The starting design is a nanobody of 119 residues, modelled against a mostly helical surface of the bacterial osmotically inducible protein OsmC.

Target sequence: MVEIDIRYEGGLHTGARHGPSAATLETDAPRDNEGRGEAFSPTDLLATALGSCMLTVMGIVARRHEWPLEGATAHVEKHMVADPVRRVGRLVVRFEMPSGISEEARKVLERTAHTCPVKESLHPDTRVETTFHWSS

Starting design: EVQLVESGGGLVQAGGSLRLSCAASGFTYSVLEEGWYRQAPGKQRVVVASIFAGGFTYYANSVKGRFTISRDNAKNTVYLQMNSLKPEDTAVYYCAREELPDLASYESWGQGTQVTVSS

A model of the two together, with the target as the first chain:
């Protein structure tokens, strides 16, 4: 169990504190929702969580198999839909993957990304699309 | 908390077959990876085969085509079917499980079962 404290600070801005680590983050509503647009929006955090979750699960598997995953990056595009309600409709994740990983290991890592808990927690109609660019 | 118990090891002639079982008991979270590892005398423990949450598998090159990993979810048991056994397959075989309750990895190991392949 993890506790997170969140405070509304006015102007559609929030501050959050992670209980176990004391780490903090802040959110703004986006400008198209009358927000400041100066920090991640709540749905931007959802998109970020997906990218981070996929990299983390791949990292756990790569560590166990001693596959050199350090330096891998993810670029995430968030696409909203309005029908039937406003929600995240599509998340596109583009990975830049390092060298030194075999073809068999690449297949495992690509499939592993889709097993992450954040993906399993998304609305069932949210489309998640991944692409992987492998160095060398 | 989670306990893994291997069984099915023993002495077998080259070319023969064995089936290893790994029964898990205790509290079970979302499983990321289950696998079989082996350690030959004087060598490091290495992966033999893995089965992942999505059902896909990974095999070390030395066993590909000869070994098959599978899972029975109803029995909470993972199997390693070992066919066409060779003397170089002689090792202590360990099962291991990686659980991922909230991206905090939790690793469990069994005590090992001896496999000896004679010519």
């Amino acid at each position: 169990m993890v506790e997170i404290d969140i405070r509304y600070e006015g102007g559609l801005h929030t501050g959050a504190r992670h209980g176990p680590s004391a780490a903090t983050l802040e959110t703004d509503a986006p400008r198209d929702n009358e927000g400041r647009g100066e920090a991640f929006s709540p749905t931007d955090l959802l998109a970020t969580a997906l990218g981070s979750c996929m990299l983390t699960v791949m990292g756990i598997v790569a560590r166990r198999h001693e596959w050199p995953l350090e330096g891998a990056t993810a670029h995430v595009e968030k696409h909203m839909v309005a029908d039937p309600v406003r929600r995240v409709g599509r998340l596109v994740v583009r990975f830049e993957m390092p060298s030194g990983i075999s073809e068999e290991a690449r297949k495992v890592l690509e499939r592993t990304a889709h097993t992450c808990p954040v993906k399993e927690s998304l609305h069932p109609d949210t489309r998640v699309e991944t692409t992987f660019h492998w160095s060398s | 908390e989670v306990q893994l118990v291997e069984s099915g090891g023993g002495l077998v002639q080259a070319g023969g077959s064995l089936r290893l079982s790994c029964a898990a008991s205790g509290f079970t979270y979302s499983v990321l990876e289950e696998g079989w590892y082996r350690q030959a005398p004087g060598k490091q423990r290495v992966v033999v085969a893995s089965i992942f949450a999505g059902g896909f598998t990974y095999y070390a090159n030395s066993v590909k085509g000869r070994f098959t990993i599978s899972r029975d979810n109803a029995k909470n048991t993972v199997y390693l079917q070992m066919n066409s056994l060779k003397p170089e397959d002689t090792a202590v075989y360990y099962c291991a499980r990686e659980e991922l309750p909230d991206l905090a990895s939790y690793e469990s190991w069994g005590q090992g079962t001896q496999v000896t392949v004679s010519s």

All structures and outcomes here are computed predictions, unverified by experiment. Residues are numbered sequentially along each chain, not by an antibody scheme.

In CDR1, the binder's L32 lies against target V57, I60 and V61, while its E33 reaches target R64 and H65. The CDR2 aromatics F52, F56 and Y58 gather around target V108. In CDR3, L100 and L103 meet target P117, and E98 and E107 form salt bridges with target R64. From the framework, Y37 hydrogen-bonds to that arginine and K64 pairs with target E104. This design is the first reference, and any variant that improves on the reference replaces it.

## Variant 1: S30Y, L32I, E98D, L100F

The S30Y, L32I, E98D and L100F variant is predicted to gain affinity for the target. Where S30 had no steady contact, Y30 lies against target T115 and P117 and hydrogen-bonds to the T115 backbone. F100 keeps the leucine's contacts with target V57 and P117 and extends to C53 and T56, taking over from binder L103.

I32 holds target V57 and I60 but gives up V61, and the shorter D98 retains the salt bridge to target R64. The two new rings plausibly cover more nonpolar surface, though no single edit can be credited. All four are carried forward.

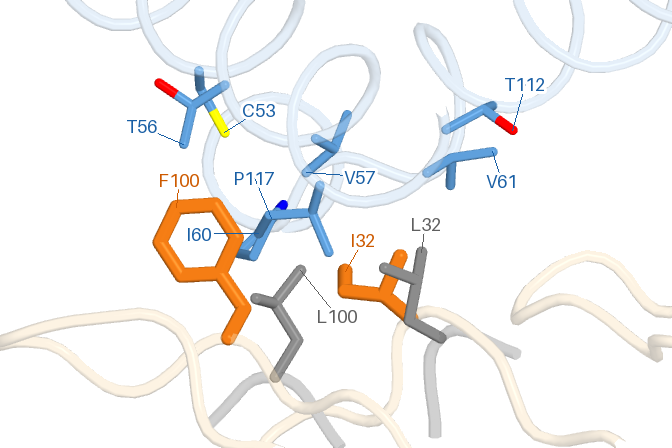
L100F and L32I, with old side chains in gray and new ones in orange, beside target residues in blue, including C53, T56, V57, I60 and P117. Only one of the repeated predictions is pictured each time, with dashes for its possible hydrogen bonds; the text goes by what most predictions agree on, which may be fewer bonds.

## Variant 2: V31I, L103S

Set V31I and L103S against the reference, and the variant is expected to bind tighter. CDR1 position 31 has no steady target contact with either side chain, and CDR3 position 103 gives up a contact with target P20. The contacts do not explain the gain. Both edits join the reference.

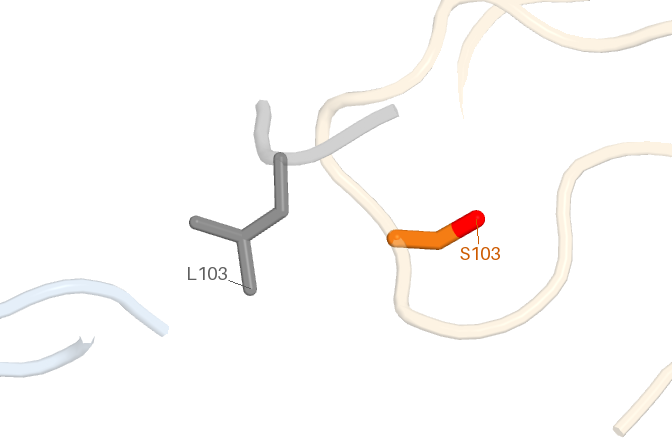
L103S, with the old binder laid onto the new pose and no target residue near enough to draw.

## Variant 3: F52V, G54S

Versus the reference, the F52V and G54S variant is predicted to be a far weaker binder. In CDR2, F52 rests against target V61 and V108, which the smaller valine only grazes. S54 adds little, brushing target R111 and T115. Lost hydrophobic packing is a likely cause, although replacing glycine may also strain the loop. Neither edit is kept.

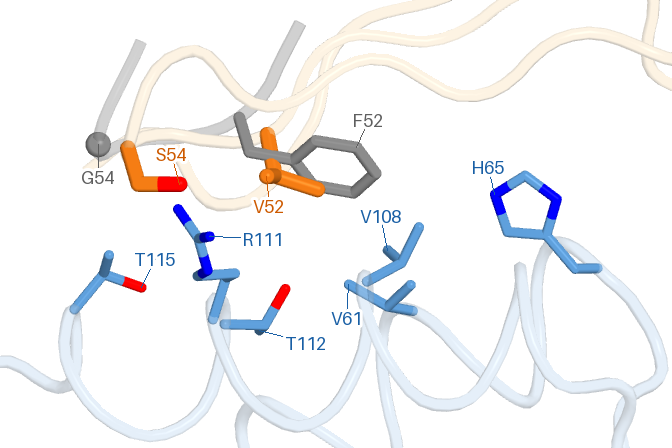
F52V and G54S near target V61, V108, R111, T112 and T115.

## Variant 4: I32T, E33K

The I32T and E33K variant is expected to lose a great deal of affinity. In CDR1, the smaller, more polar T32 keeps target V57 but loses I60. E33 hydrogen-bonded to target H65, whereas K33 drops that bond and brings a positive charge beside target R64. Repulsion and poorer packing may both contribute, and the reference stands.

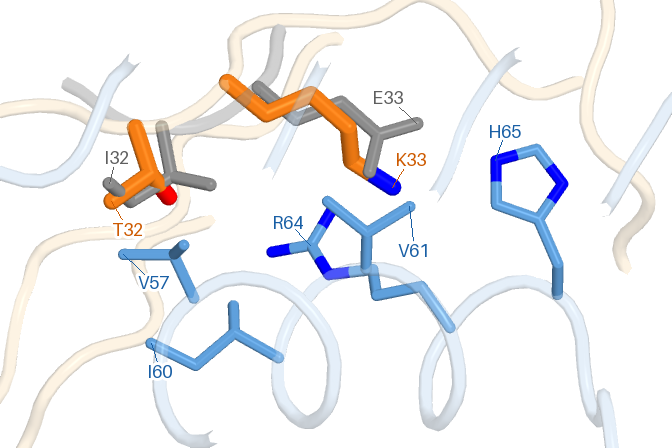
E33K and I32T beside target V57, I60, R64 and H65.

## Variant 5: Y30F, Y58H

With Y30F and Y58H, the prediction is weaker binding than the reference. F30 still meets target T115 and P117, but it lacks the hydroxyl that bonded to the T115 backbone and no longer reaches E120. In CDR2, H58 loses target H65 and gains a hydrogen bond to E104. This pair alone cannot show which edit is responsible, and both are dropped.

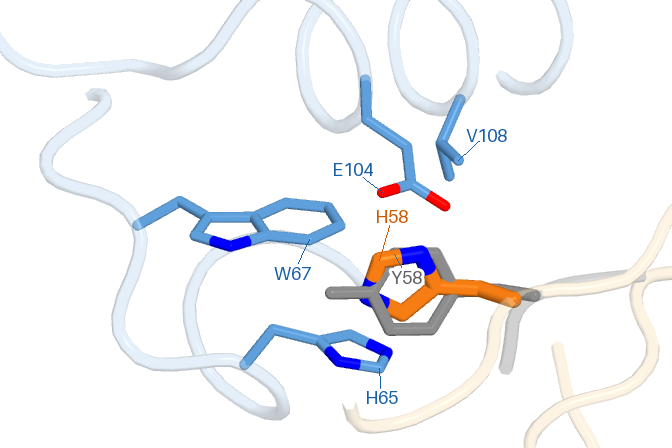
Y58H among target H65, W67, E104 and V108.

## Variant 6: Y30F, D98N

Compared with the reference, the Y30F and D98N variant is modelled as the weaker binder. F30 touches target T115, C116, P117 and E120, yet again lacks the backbone hydrogen bond. In CDR3, neutral N98 turns the salt bridge with target R64 into a hydrogen bond. Two setbacks sharing Y30F suggest that the hydroxyl matters, though the lost charge may count too. The reference is unchanged.

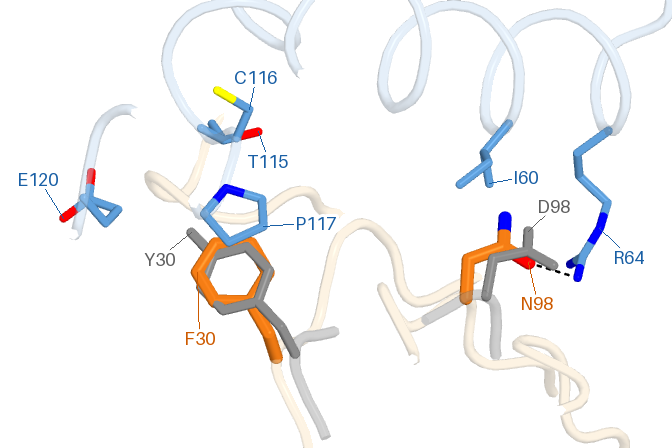
Y30F and D98N with target I60, R64, T115, C116, P117 and E120.

## Variant 7: S50Q, F52Y, F56N, A96K

The S50Q, F52Y, F56N and A96K variant suffers a large loss of predicted affinity. It has no reliable modelled pose, so its contacts cannot be read. In the reference, F52 and F56 together cover target V61, V108, R111 and T112, while S50 and A96 skim target H65 and R64 respectively. A more polar CDR2 and a lysine near the target's arginine could each be costly. None is kept.

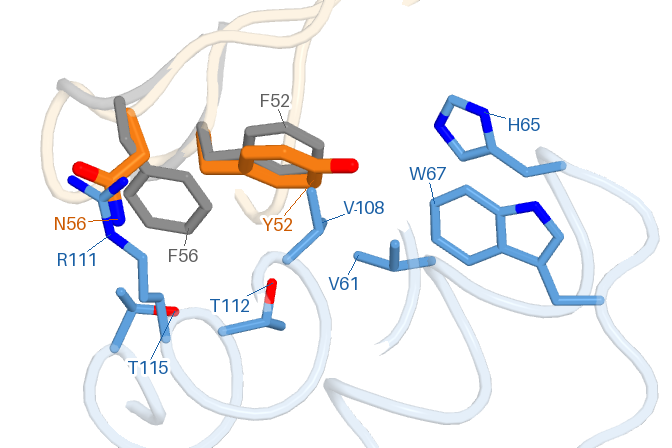
F56N and F52Y, with the variant laid onto the reference pose, near target V61, V108, R111 and T112.

## Variant 8: Y58H, Y106M

The Y58H and Y106M variant and the reference are expected to bind about equally. H58 keeps target W67, E104 and V108 while losing H65, and CDR3 position 106 gives up only a faint touch on target R63. Tyrosine therefore seems dispensable at 58, which points further to Y30F as the cost in variant 5. The reference stays as it is.

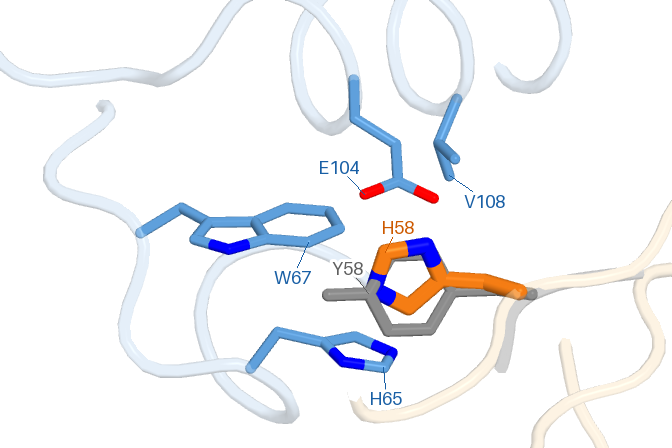
Y58H beside target H65, W67, E104 and V108.

## Variant 9: E34D, Y58L

Versus the reference, the E34D and Y58L variant is predicted to be the stronger binder. L58 sits against target W67, E104 and V108, without the tyrosine's contact with H65. A compact hydrophobic side chain may suit the tryptophan and valine there. CDR1 position 34 has no steady contact before or after, but an indirect effect cannot be excluded. Both edits are carried forward.

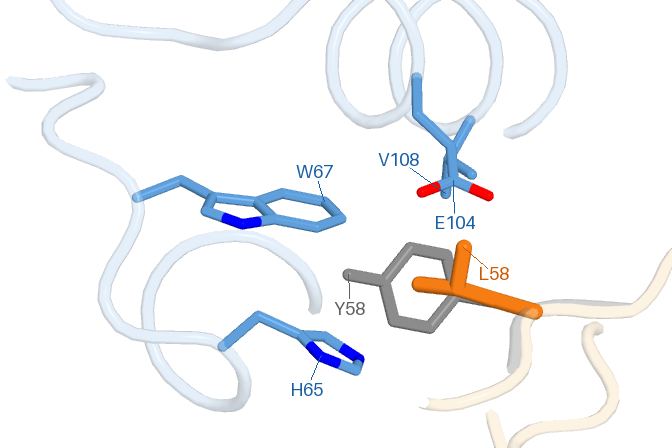
Y58L among target H65, W67, E104 and V108.

## Variant 10: F52L, L58R

The F52L and L58R variant is computed to lose much affinity. L52 keeps target V108 but falls short of V61, and R58 retains only target W67, leaving E104 and V108. The salt bridge from binder K64 to target E104 also disappears. A nearby acid does not guarantee arginine a partner, and both edits appear to thin the CDR2 packing. Neither is adopted.

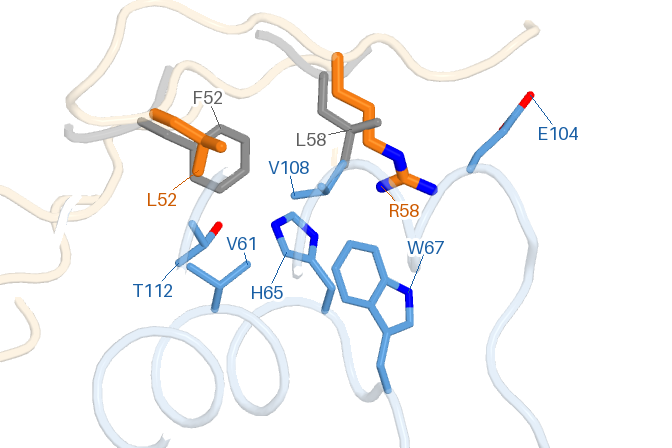
L58R and F52L near target V61, W67, E104 and V108.

## Variant 11: Y30L, F56Y, P101W, E107D

With Y30L, F56Y, P101W and E107D, modelled binding is far weaker than the reference's. L30 loses target T115 and its hydrogen bond, while Y56 keeps target R111 but leaves V108 and T112. In CDR3, P101 lay against target T56 and I60, which the bulky tryptophan abandons. D107, perhaps too short, loses the salt bridge to target R64. Each edit removes something, so the blame cannot be assigned, and all are discarded.

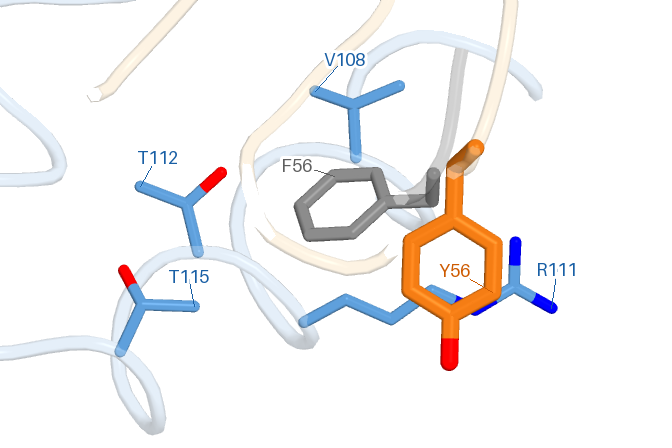
F56Y beside target V108, R111, T112 and T115.

## Variant 12: Y30M, S50T

Next to the reference, the Y30M and S50T variant is expected to be the weaker binder. M30 reaches target P117 but neither rests on T115 nor bonds to its backbone. In CDR2, T50 gains fuller contact with target H65, although binder E33 stops lying against that histidine and binder P101 leaves target T56 and I60. Hydrophobic bulk alone again seems insufficient at position 30. The reference holds.

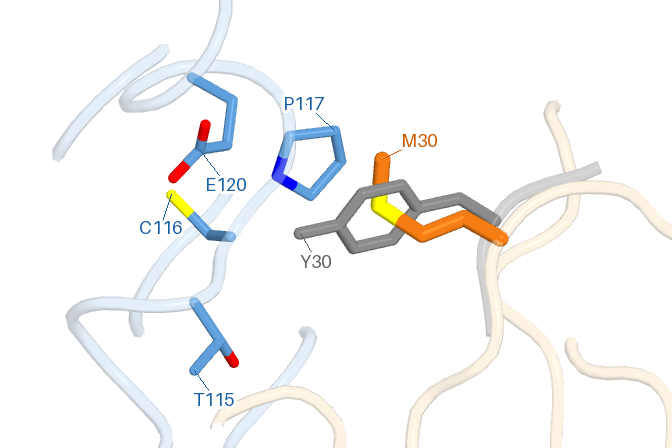
Y30M near target T115, C116, P117 and E120.

## Variant 13: F52N, E107Y

The F52N and E107Y variant is predicted to lose affinity sharply. N52 exchanges the ring's contacts with target V61 and V108 for a hydrogen bond to T112. Y107 only skims target R64, where glutamate made a salt bridge. The new hydrogen bond apparently cannot repay the lost packing and charge pairing, and the edits are left behind.

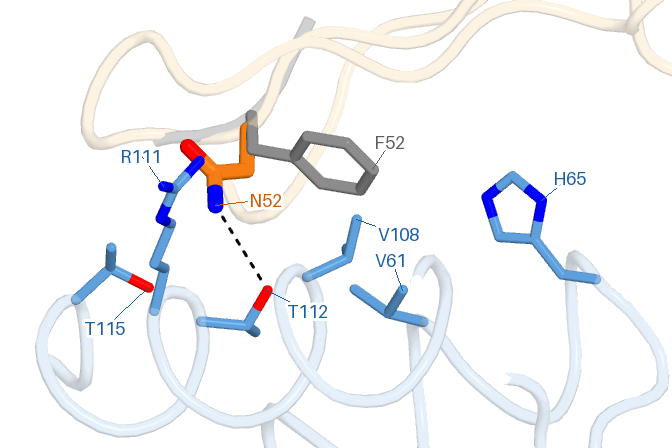
F52N with target V61, V108 and T112.

## Variant 14: I32K, F56E

Set I32K and F56E against the reference, and the variant is expected to bind far more weakly. Its placement on the target is too uncertain to assign contacts. I32 had covered target V57 and I60, and F56 target V108, R111 and T112. Burying charges at these sites probably costs too much in lost hydration, even with an arginine near the glutamate. Neither edit is retained.

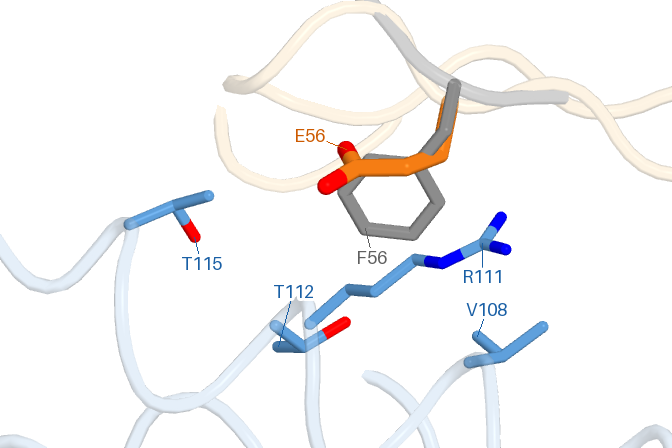
F56E, with the variant laid onto the reference pose, near target V108, R111, T112 and T115.

## Variant 15: E33M, F52D, F56Y, Y106D

Versus the reference, the E33M, F52D, F56Y and Y106D variant is modelled as a much weaker binder. M33 meets target V61 and R64 but loses the hydrogen bond to H65. D52 bonds to target T112 instead of covering V61 and V108, and Y56 again keeps only target R111. Position 106 stays at the fringe, by target R63. Losing both phenylalanines from target V108 is a plausible main cost. The reference remains.

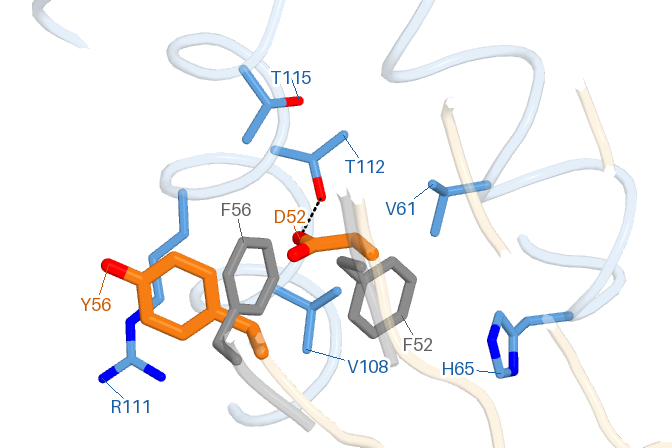
F56Y and F52D near target V61, V108, R111 and T112.

## Variant 16: I31V, I32L, G54K, F100L

The I31V, I32L, G54K and F100L variant is expected to give up a large amount of affinity. Three edits restore starting residues: V31 still has no steady contact, L32 trades target V57 for V61, and L100 loses target C53 and T56. K54 gains contact with target T115 and a salt bridge to E120. Either that fails to offset the lost packing, or replacing glycine carries its own penalty. None goes forward.

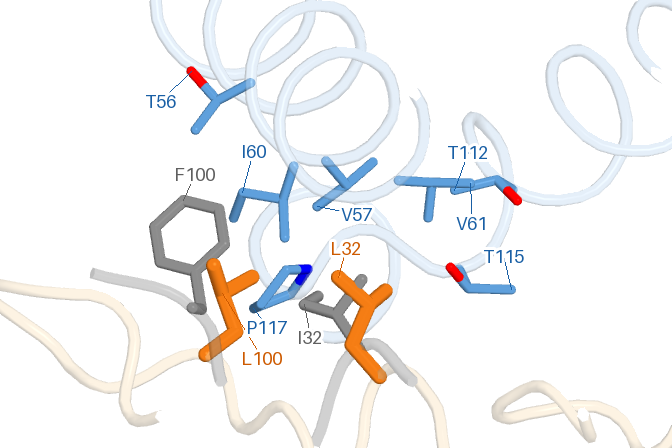
F100L and I32L beside target T56, V57, I60, V61 and P117.

## Variant 17: Y30L, I32Y, L58Y, F100Y

With Y30L, I32Y, L58Y and F100Y, predicted binding is far weaker than the reference's. L30 has no steady contact where tyrosine held target T115 and P117. Y32 shifts from target V57 to V61, and Y100 loses target C53 and T56 while picking up I60. Binder P101 also leaves target T56 and I60, though Y58 regains target H65. The larger side chains at 32 and 100 may disturb the fit of CDR1 and CDR3. The variant is set aside.

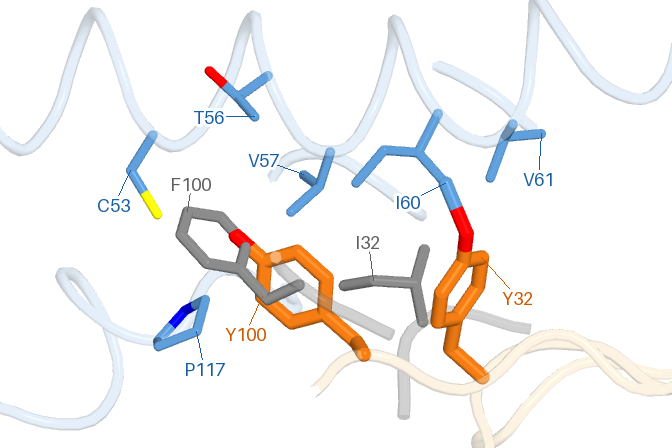
F100Y and I32Y with target C53, T56, V57, I60, V61 and P117.

## The final design

The best design is variant 9, which carries S30Y, V31I, L32I, E34D, Y58L, E98D, L100F and L103S. It is predicted to bind far better than the start, and its interface is modelled with confidence.

Final sequence: EVQLVESGGGLVQAGGSLRLSCAASGFTYYIIEDGWYRQAPGKQRVVVASIFAGGFTLYANSVKGRFTISRDNAKNTVYLQMNSLKPEDTAVYYCARDEFPDSASYESWGQGTQVTVSS

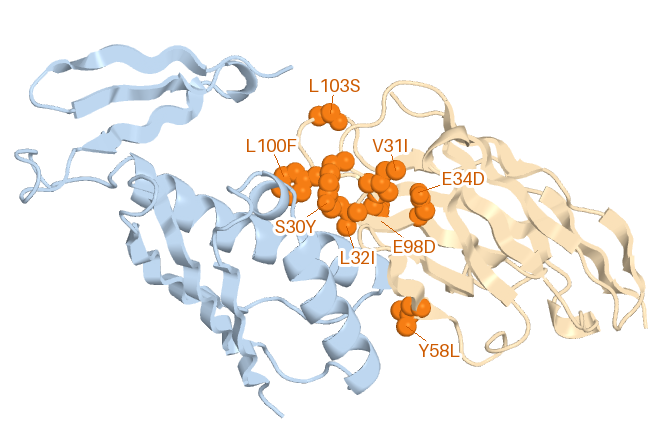
The final complex, with the target in pale blue, the binder in pale orange and the side chains that differ from the start as orange spheres.

Because the edits came in groups, preferences at single positions are inferences. The predictions favor closely fitting hydrophobic side chains: binder F52 and F56 around target V108, L58 beside target W67, and I32, F100 and P101 along the target helix bearing C53, T56, V57 and I60. At binder position 30 they favor tyrosine, whose ring covers target T115 and P117 while its hydroxyl can reach the backbone.

They also favor complementary polar partners: acidic D98 and E107, with Y37, around target R64, E33 at target H65, and binder K64 opposite target E104. They argue against a positive charge beside target R64, smaller or more polar residues at binder positions 32, 52, 56 and 100, and giving up hydrophobic packing for an isolated hydrogen bond or salt bridge.